The starting design was a nanobody (VHH) against a metal-dependent protein hydrolase from Strongyloidea. Structures and outcomes alike came from computation, and none was measured in an experiment.

Target: MAGLIGTHNGKFHCDEVFACFMLKRLNQFRDYNVLRTRDPTALGKCDVVVDVGGVYDHAHKRYDHHQKEFAETMQTLGVLDFNTKLSSAGLVYAHYGRQLIAEILGLCHDDKMVGIFYRKLYETFVEGIDAIDNGIPQYDGTPR

Starting design: EVQLVESGGGLVQAGGSLRLSCVASGITDSEGPMAWYRQPPGNERDWVATIRNDLTYYADSVKGRFTVSRDNAKNTLYLQMNSLEPEDTATYYCWDYDHSIWGQGTLVTVSS

Here is the predicted structure of the unmutated complex.
């Protein structure tokens, strides 16, 4: 049986949809099935869990951001100089985004262009998902 | 089994310096991100600094005063703390993101 990616069974949001999309595009997870549930027993059997379960634990591939104490950012994870609180999409991007970009573009993992695209995509797209999902206003008023 | 042990905490006067160490045992992979966090008395744990490979990041409150570094040969993470302020009083923890483990902490007290 192929592996399982667990996520919540509520309304579809960009956060968990994009997180699952990124995972499914990677060679290591492309054959995994998505299981939508909130049942802790079912989630415990999943190989990867995003956006549900209340745990961030990369060692066990658990990527939720809803727990009260969650405060991780690209800065705290040591990947980019951005301080927006991460969503599940942000967590998956932080851990897998370079690999994803390299695989899509057919480049070596350490290619300089991978790093450039990794930063640019976070800045222009993924950070917005993080901010909206965490209830952070994306108002771009009067910059100086 | 992976274990993190902090040391180097103590009592220091404001304006002083301390160097904290975090020794990792059971780890042969030294390239994963590691961080320092601190928990002031009666408060939540706050992020202080992270190192990943050669990249370092700092909380605004410690920028320019604290320096995180790593000696991969010794599996040791360091935090050099300069120009200490009473607000830096806390228990300092190291954190390994790849193994999802904390150290037991070392207490730093900064007196005025």
């Amino acid at each position: 049986m192929a592996g399982l990616i667990g996520t919540h069974n509520g309304k579809f949001h960009c956060d968990e949809v994009f997180a699952c999309f990124m995972l499914k595009r990677l060679n290591q997870f492309r054959d995994y099935n998505v299981l939508r549930t909130r049942d802790p027993t079912a989630l415990g059997k999943c190989d990867v869990v995003v956006d549900v379960g209340g745990v961030y634990d990369h060692a066990h591939k658990r990527y939720d951001h809803h727990q009260k104490e969650f405060a991780e950012t690209m800065q705290t994870l040591g990947v980019l100089d951005f301080n927006t609180k991460l969503s599940s999409a942000g967590l998956v991007y932080a851990h897998y985004g370079r690999q994803l970009i390299a695989e899509i573009l057919g480049l070596c993992h350490d290619d300089k262009m991978v790093g450039i695209f990794y930063r640019k995509l976070y800045e222009t797209f993924v950070e917005g998902i993080d901010a909206i999902d965490n209830g952070i206003p994306q108002y771009d008023g009067t910059p100086r | 089994e992976v274990q993190l042990v902090e040391s180097g905490g103590g009592l220091v006067q404001a304006g002083g310096s301390l160097r904290l160490s975090c020794v990792a045992s059971g780890i042969t992979d030294s390239e994963g991100p590691m961080a320092w966090y601190r928990q002031p008395p009666g408060n939540e744990r706050d992020w202080v600094a992270t190192i990943r490979n050669d990249l370092t990041y700092y909380a605004d409150s410690v920028k320019g005063r604290f320096t995180v570094s790593r000696d991969n040969a010794k599996n040791t993470l360091y935090l050099q703390m300069n120009s200490l302020e009473p607000e830096d009083t806390a228990t300092y923890y190291c954190w390994d993101y790849d193994h999802s483990i904390w150290g037991q902490g070392t207490l730093v007290t900064v007196s005025s």

Numbering is sequential along each chain, with no antibody scheme. The binder sat on a short target helix (Gln75 to Leu77) and nearby loops. Its framework Trp47 and CDR2 Thr50 lay on the helix, while CDR2 Arg52 and Tyr57 covered the following loop. Framework Tyr37 and CDR3 Tyr97 hydrogen-bonded to target Glu72, and CDR3 Ser100 to target Asp57. Each mutant was made from, and compared with, the best design so far, called the template.

## Mutant 1

Leucine 55 to asparagine, at a CDR2 position without steady contact, was paired with serine 100 to asparagine, beside target Asp57. The mutant ranked far lower and had no reliable pose, leaving the cause unclear.

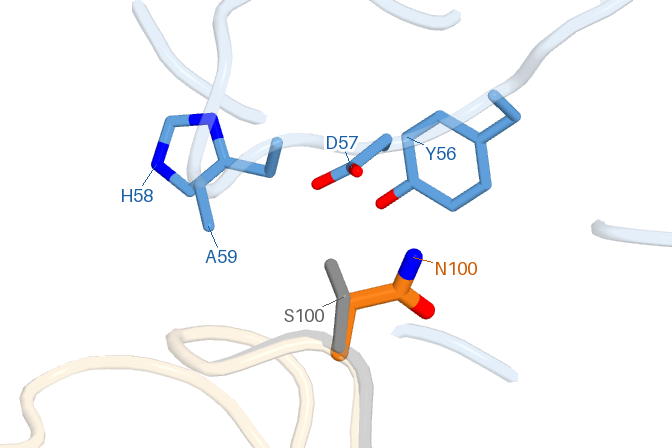
Serine 100 to asparagine, overlaid on the template's pose near target Tyr56 to Ala59, with the old side chain gray, the new orange and target residues blue. These views use one predicted model apiece and draw its polar contacts as dashes; the text follows the consensus of the predictions, so the two can differ.

## Mutant 2

The changes were tyrosine 57 to phenylalanine, tyrosine 97 to lysine and histidine 99 to asparagine. Tyr57 had rested on target Gln75, Gly78, Leu80 and Asp81, Tyr97 on target Tyr56, Glu72, Thr76 and Leu77, and His99 had grazed target Ala59. The combination was predicted to be very damaging. No convincing complex emerged to explain why.

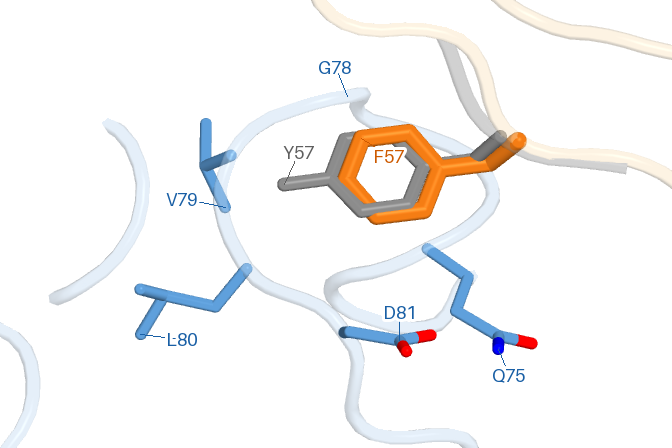
Tyrosine 57 to phenylalanine, with target Gln75 and Gly78 to Asp81.

## Mutant 3

Leucine 55 to aspartate accompanied tyrosine 97 to serine and serine 100 to alanine, replacing hydrogen-bond partners of target Glu72 and Asp57. This mutant badly underperformed in silico. Its placement was uncertain, but Ser97 was probably too short to reach Glu72.

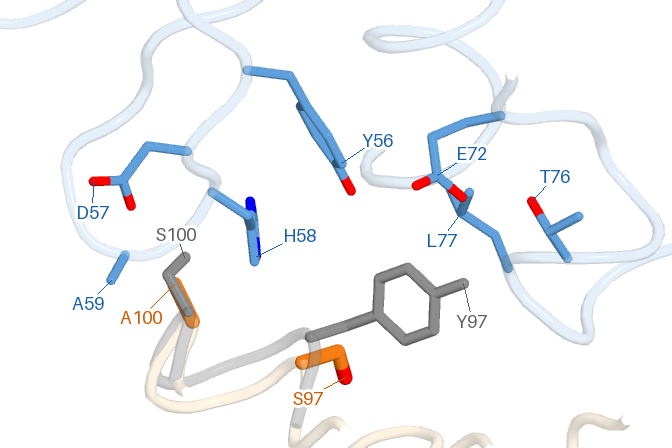
Tyrosine 97 to serine and serine 100 to alanine, overlaid on the template's pose near target Asp57 and Glu72.

## Mutant 4

Leucine 55 to asparagine and tyrosine 57 to phenylalanine were combined with tryptophan 95 to valine in CDR3. Only Tyr57, over the target's Gly78 loop, had made steady contact. The mutant ranked higher and became the template. Phe57 packed against target Gly78, Leu80 and Asp81, while Asn55 and Val95 stayed clear. The hydroxyl seemed dispensable, but the contacts did not explain the gain.

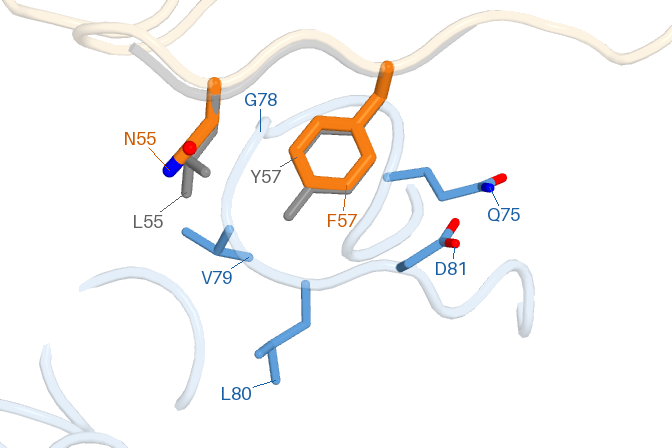
Tyrosine 57 to phenylalanine and leucine 55 to asparagine, with target Gly78 to Asp81.

## Mutant 5

Proline 33 to glycine altered a CDR1 residue that brushed target Leu77, and tyrosine 97 to arginine replaced the ring bonded to target Glu72 and Thr76. The pair outperformed the template in silico and was carried forward. Arg97 formed a salt bridge with Glu72, and binder Arg52 gained a hydrogen bond to Leu77's backbone, though binder Ser100 lost several bonds. Charge pairing plausibly helped, but Gly33, which made no steady contact, may also have contributed.

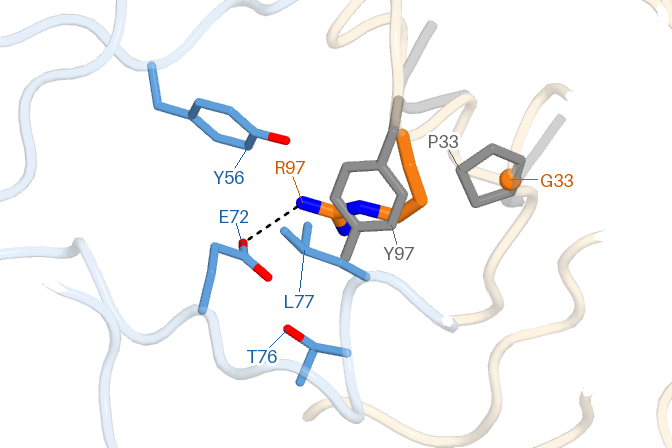
Tyrosine 97 to arginine and proline 33 to glycine, with target Glu72, Thr76 and Leu77.

## Mutant 6

This mutant carried phenylalanine 57 to tyrosine, aspartate 98 to glutamate and serine 100 to leucine. Phe57 had covered target Gln75 and Gly78 to Asp81, while Asp98 and Ser100 held the target loop from Tyr56 to Ala59. It was inferior by the score. Tyr57 added a bond to target Val79's backbone, but Glu98 and Leu100 largely let go of their loop, which may favor short polar residues.

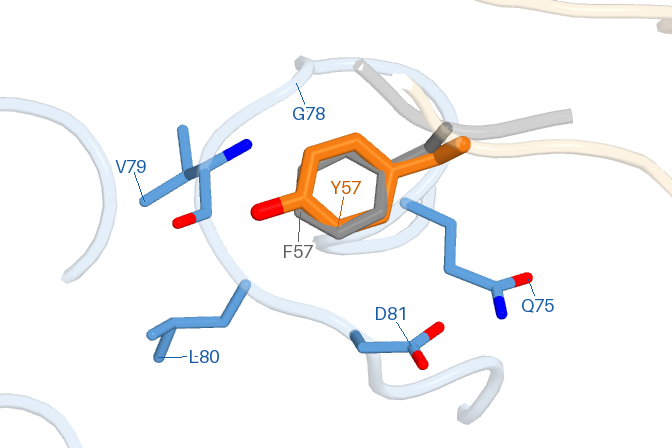
Phenylalanine 57 to tyrosine, with target Gln75 and Gly78 to Asp81.

## Mutant 7

Arginine 52 to asparagine, phenylalanine 57 to arginine and arginine 97 to proline replaced the residues on target Leu77, the Gly78 loop and Glu72. The result ranked far below the template. No dependable pose was found, perhaps because both ring packing and the salt bridge were removed.

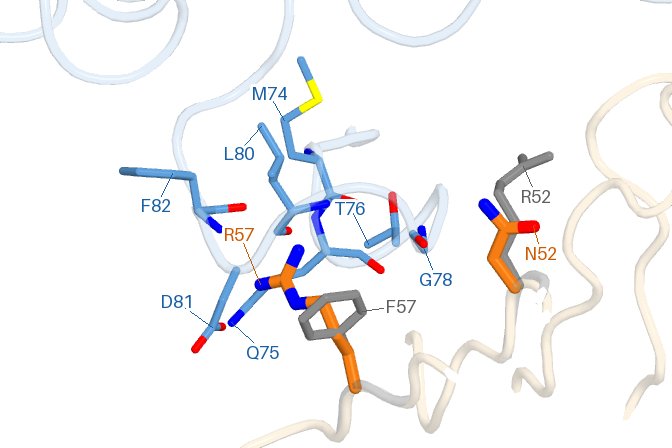
Phenylalanine 57 to arginine and arginine 52 to asparagine, overlaid on the template's pose near target Gln75, Gly78 and Asp81.

## Mutant 8

Phenylalanine 57 to leucine, over the target's Gly78 loop, came with aspartate 98 to threonine and serine 100 to glutamine, on its Tyr56 loop. Together they were predicted to be highly damaging. Leu57 kept most of the packing but missed target Val79, and Thr98 and Gln100 only skimmed their loop. The lost backbone hydrogen bonds there probably contributed.

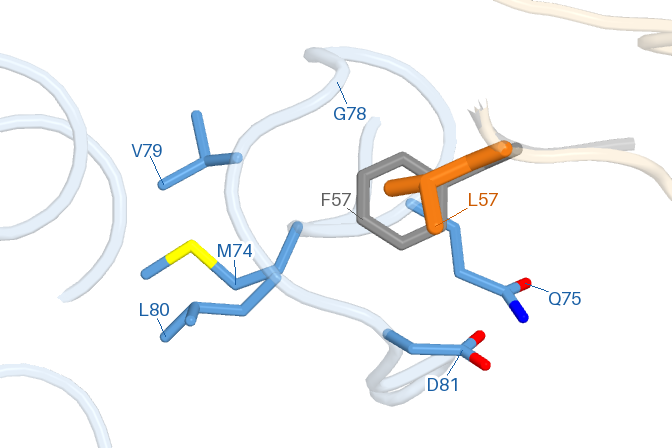
Phenylalanine 57 to leucine, with target Gln75 and Gly78 to Asp81.

## Mutant 9

Phenylalanine 57 to tyrosine, on the target's Gly78 loop, was joined by serine 100 to arginine, where serine had bonded to target Tyr56's backbone. The mutant ranked lower. Tyr57 kept the packing and Arg100 formed a salt bridge with target Asp57, but binder Tyr37, Arg52 and Asp98 each lost contact. Those losses may have outweighed the new charge pair.

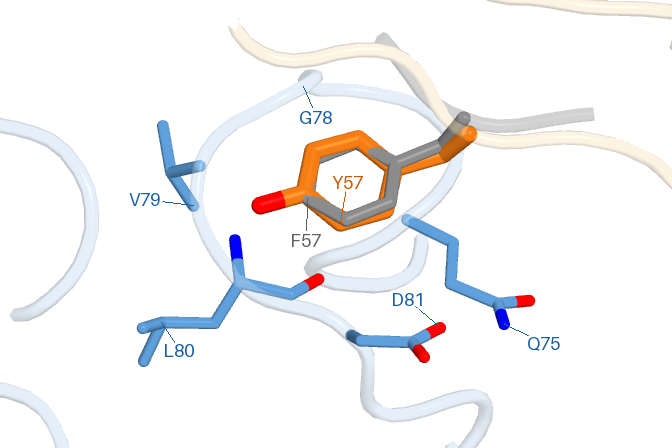
Phenylalanine 57 to tyrosine, beside target Gly78 to Asp81.

## Mutant 10

Phenylalanine 57 to tyrosine was next paired with serine 100 to asparagine, at the same two target loops. This version underperformed in silico. Tyr57 missed target Val79 and Asn100 lost the bond to target Tyr56, either of which could account for the drop.

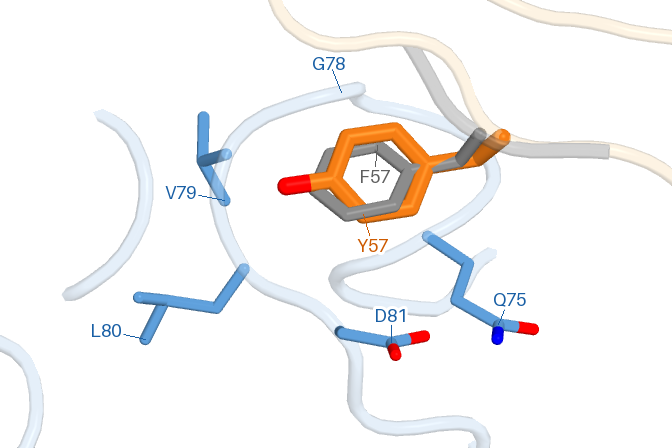
Phenylalanine 57 to tyrosine, near target Gln75, Val79 and Leu80.

## Mutant 11

Threonine 50 to histidine replaced a residue tucked against target Thr76 to Gly78, and serine 100 to asparagine again altered the partner of target Tyr56. By the score, the mutant was far inferior. His50 bonded to the backbones of target Thr76 and Leu77 but stopped packing on Thr76, and Asn100 made little contact. A ring may fit poorly so close to the helix.

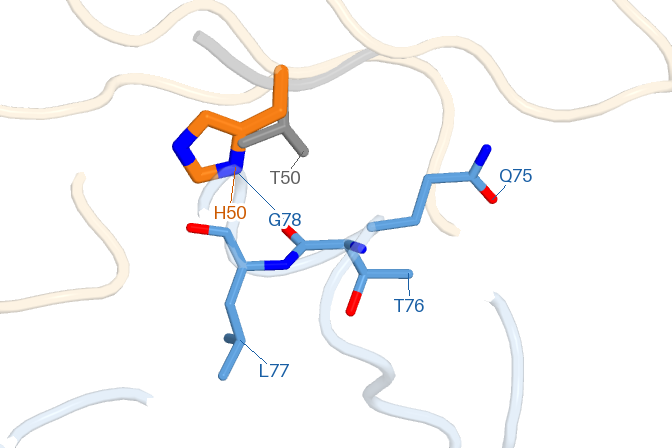
Threonine 50 to histidine, with target Gln75 to Gly78.

## Mutant 12

Arginine 52 to tyrosine and phenylalanine 57 to serine changed two residues lying on target Gly78 and Val79. The mutant ranked much lower. The binder shifted, Tyr52 lacked arginine's bond to target Leu77, and Ser57 only bonded to target Gln75's backbone. Serine was probably too small to cover the loop.

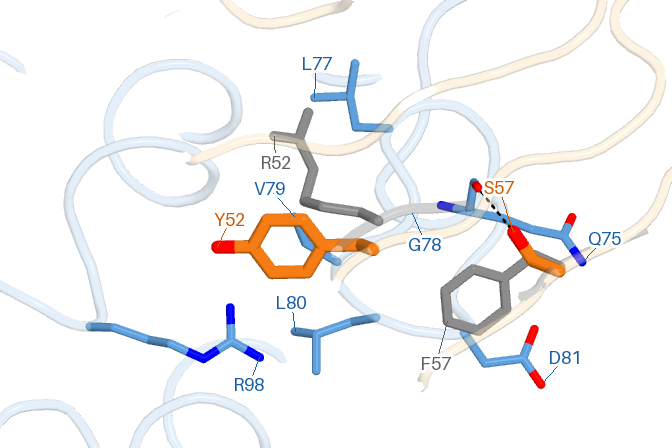
Arginine 52 to tyrosine and phenylalanine 57 to serine, with target Gln75 and Leu77 to Asp81.

## Mutant 13

Phenylalanine 57 to threonine and serine 100 to isoleucine affected contacts with the target's Gly78 and Tyr56 loops. The prediction was that they were damaging. Thr57 bonded to target Gln75's backbone but no longer reached Val79 to Asp81, and Ile100 could offer no side-chain hydrogen bond. Reduced coverage was a likely cause.

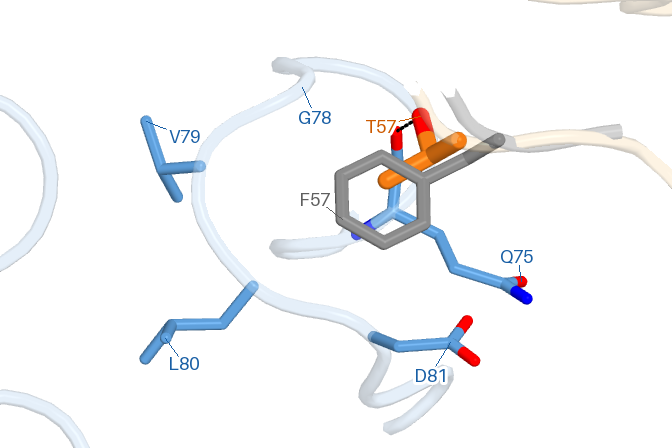
Phenylalanine 57 to threonine, with target Gln75 and Gly78 to Asp81.

## Mutant 14

Arginine 52 to isoleucine replaced the partner of target Leu77's backbone, and asparagine 55 to isoleucine altered a residue grazing target Gly78 and Val79. The pair underperformed severely in silico and could not be placed reliably. Exposed backbone may need polar partners here.

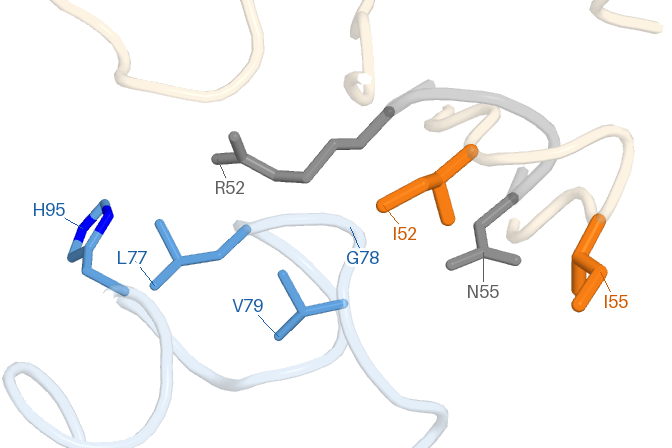
Arginine 52 to isoleucine and asparagine 55 to isoleucine, with target Leu77 to Val79.

## Mutant 15

Asparagine 55 to serine, near target Gly78, came with aspartate 98 to leucine, where aspartate had held target His58 and Ala59. This design ranked far lower. Ser55 brushed target Asp81, while Leu98 lay against target Val79 and His95. CDR3 lost bonds to the target's Tyr56 loop, and the new hydrophobic contact apparently did not compensate.

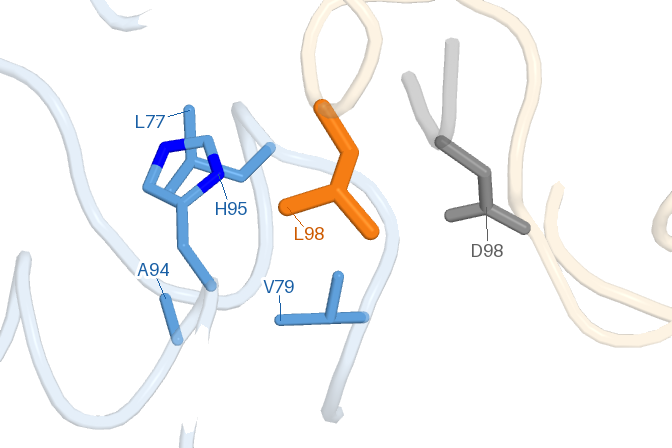
Aspartate 98 to leucine, with the template overlaid on the new pose near target Val79 and His95.

## Mutant 16

Asparagine 53 to glycine altered a CDR2 residue without steady contact, and arginine 97 to lysine altered the partner of target Glu72. The changes were predicted to be advantageous and entered the template. Lys97 kept the salt bridge and binder Asn55 gained a bond to target Val79's backbone, although binder Tyr37 and Ser100 lost theirs. Glycine may have let CDR2 settle closer, but neither change was tested alone. Lys97 had also been in mutant 2, so its context seemed to matter.

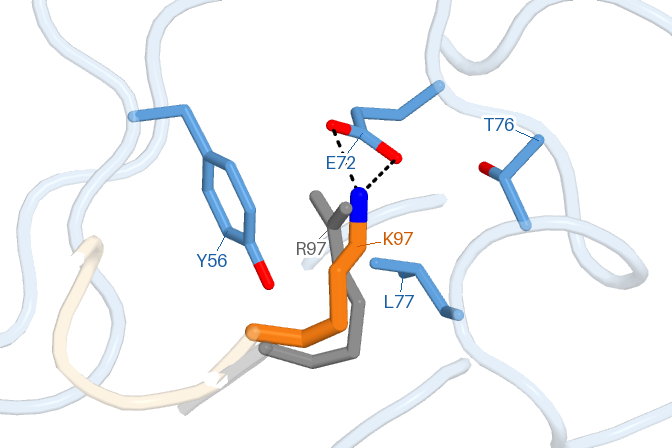
Arginine 97 to lysine, with target Tyr56, Glu72, Thr76 and Leu77.

## Mutant 17

Arginine 52 to serine shortened the residue spanning target Leu77 to Val79, and serine 100 to glycine trimmed one now scarcely touching the target. The mutant was greatly inferior by the score. Ser52 reached only target Gly78, and binder Asn55 and Asp98 lost their backbone bonds, suggesting that arginine's reach supported the wider interface.

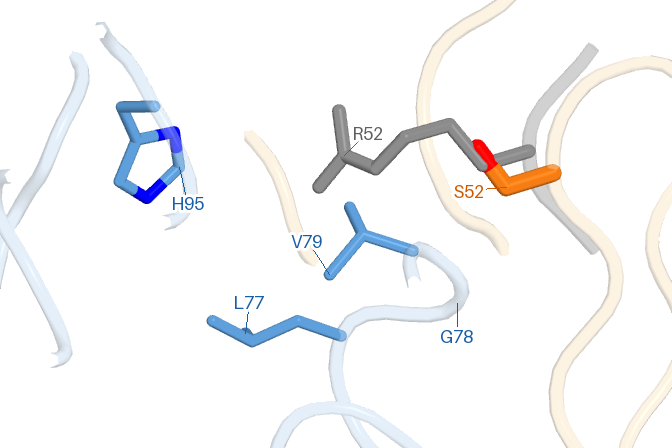
Arginine 52 to serine, with target Leu77 to Val79.

## Mutant 18

Threonine 50 to glutamate and aspartate 98 to alanine replaced residues bonded to the backbones of target Thr76 and Ala59. The mutant ranked far lower, with no trustworthy pose. A longer, negative side chain may have clashed with the carbonyls at the helix end.

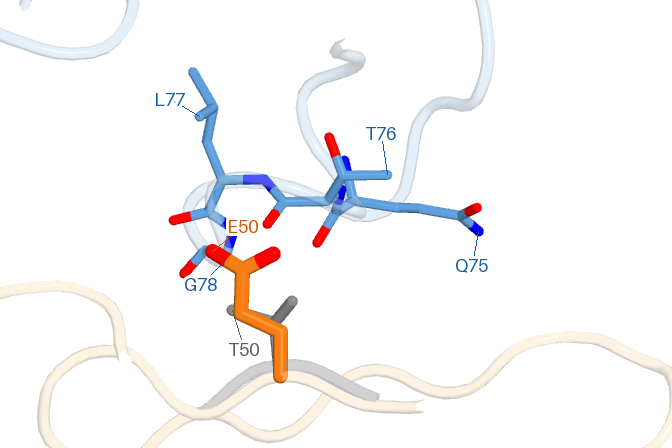
Threonine 50 to glutamate, overlaid on the template's pose near target Gln75 to Gly78.

## The resulting design

Mutant 16 was the best overall and ranked far above the start, with a confidently predicted interface. It carried Gly33, Gly53, Asn55, Phe57, Val95 and Lys97.

Final design: EVQLVESGGGLVQAGGSLRLSCVASGITDSEGGMAWYRQPPGNERDWVATIRGDNTFYADSVKGRFTVSRDNAKNTLYLQMNSLEPEDTATYYCVDKDHSIWGQGTLVTVSS

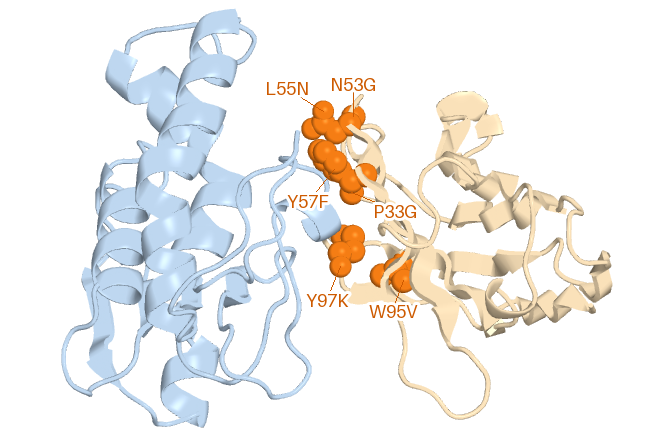
The final complex, with the target pale blue, the binder pale orange and the changed side chains as orange spheres.

The predictions favored close coverage of target Gln75 to Asp81. On the binder, this meant Trp47 and a small polar Thr50 against the helix, Arg52 and Asn55 hydrogen-bonding to exposed backbone, and a phenylalanine ring at 57 across the loop. They also favored lysine or arginine at binder position 97 opposite target Glu72, and Asp98 and His99 against target His58 and Ala59.

Changes came in groups, so the cautions are tentative. The predictions argued against bulk or negative charge at binder position 50, non-aromatic residues at 57, serine or proline at 97, and replacing Arg52, Asp98 or Ser100.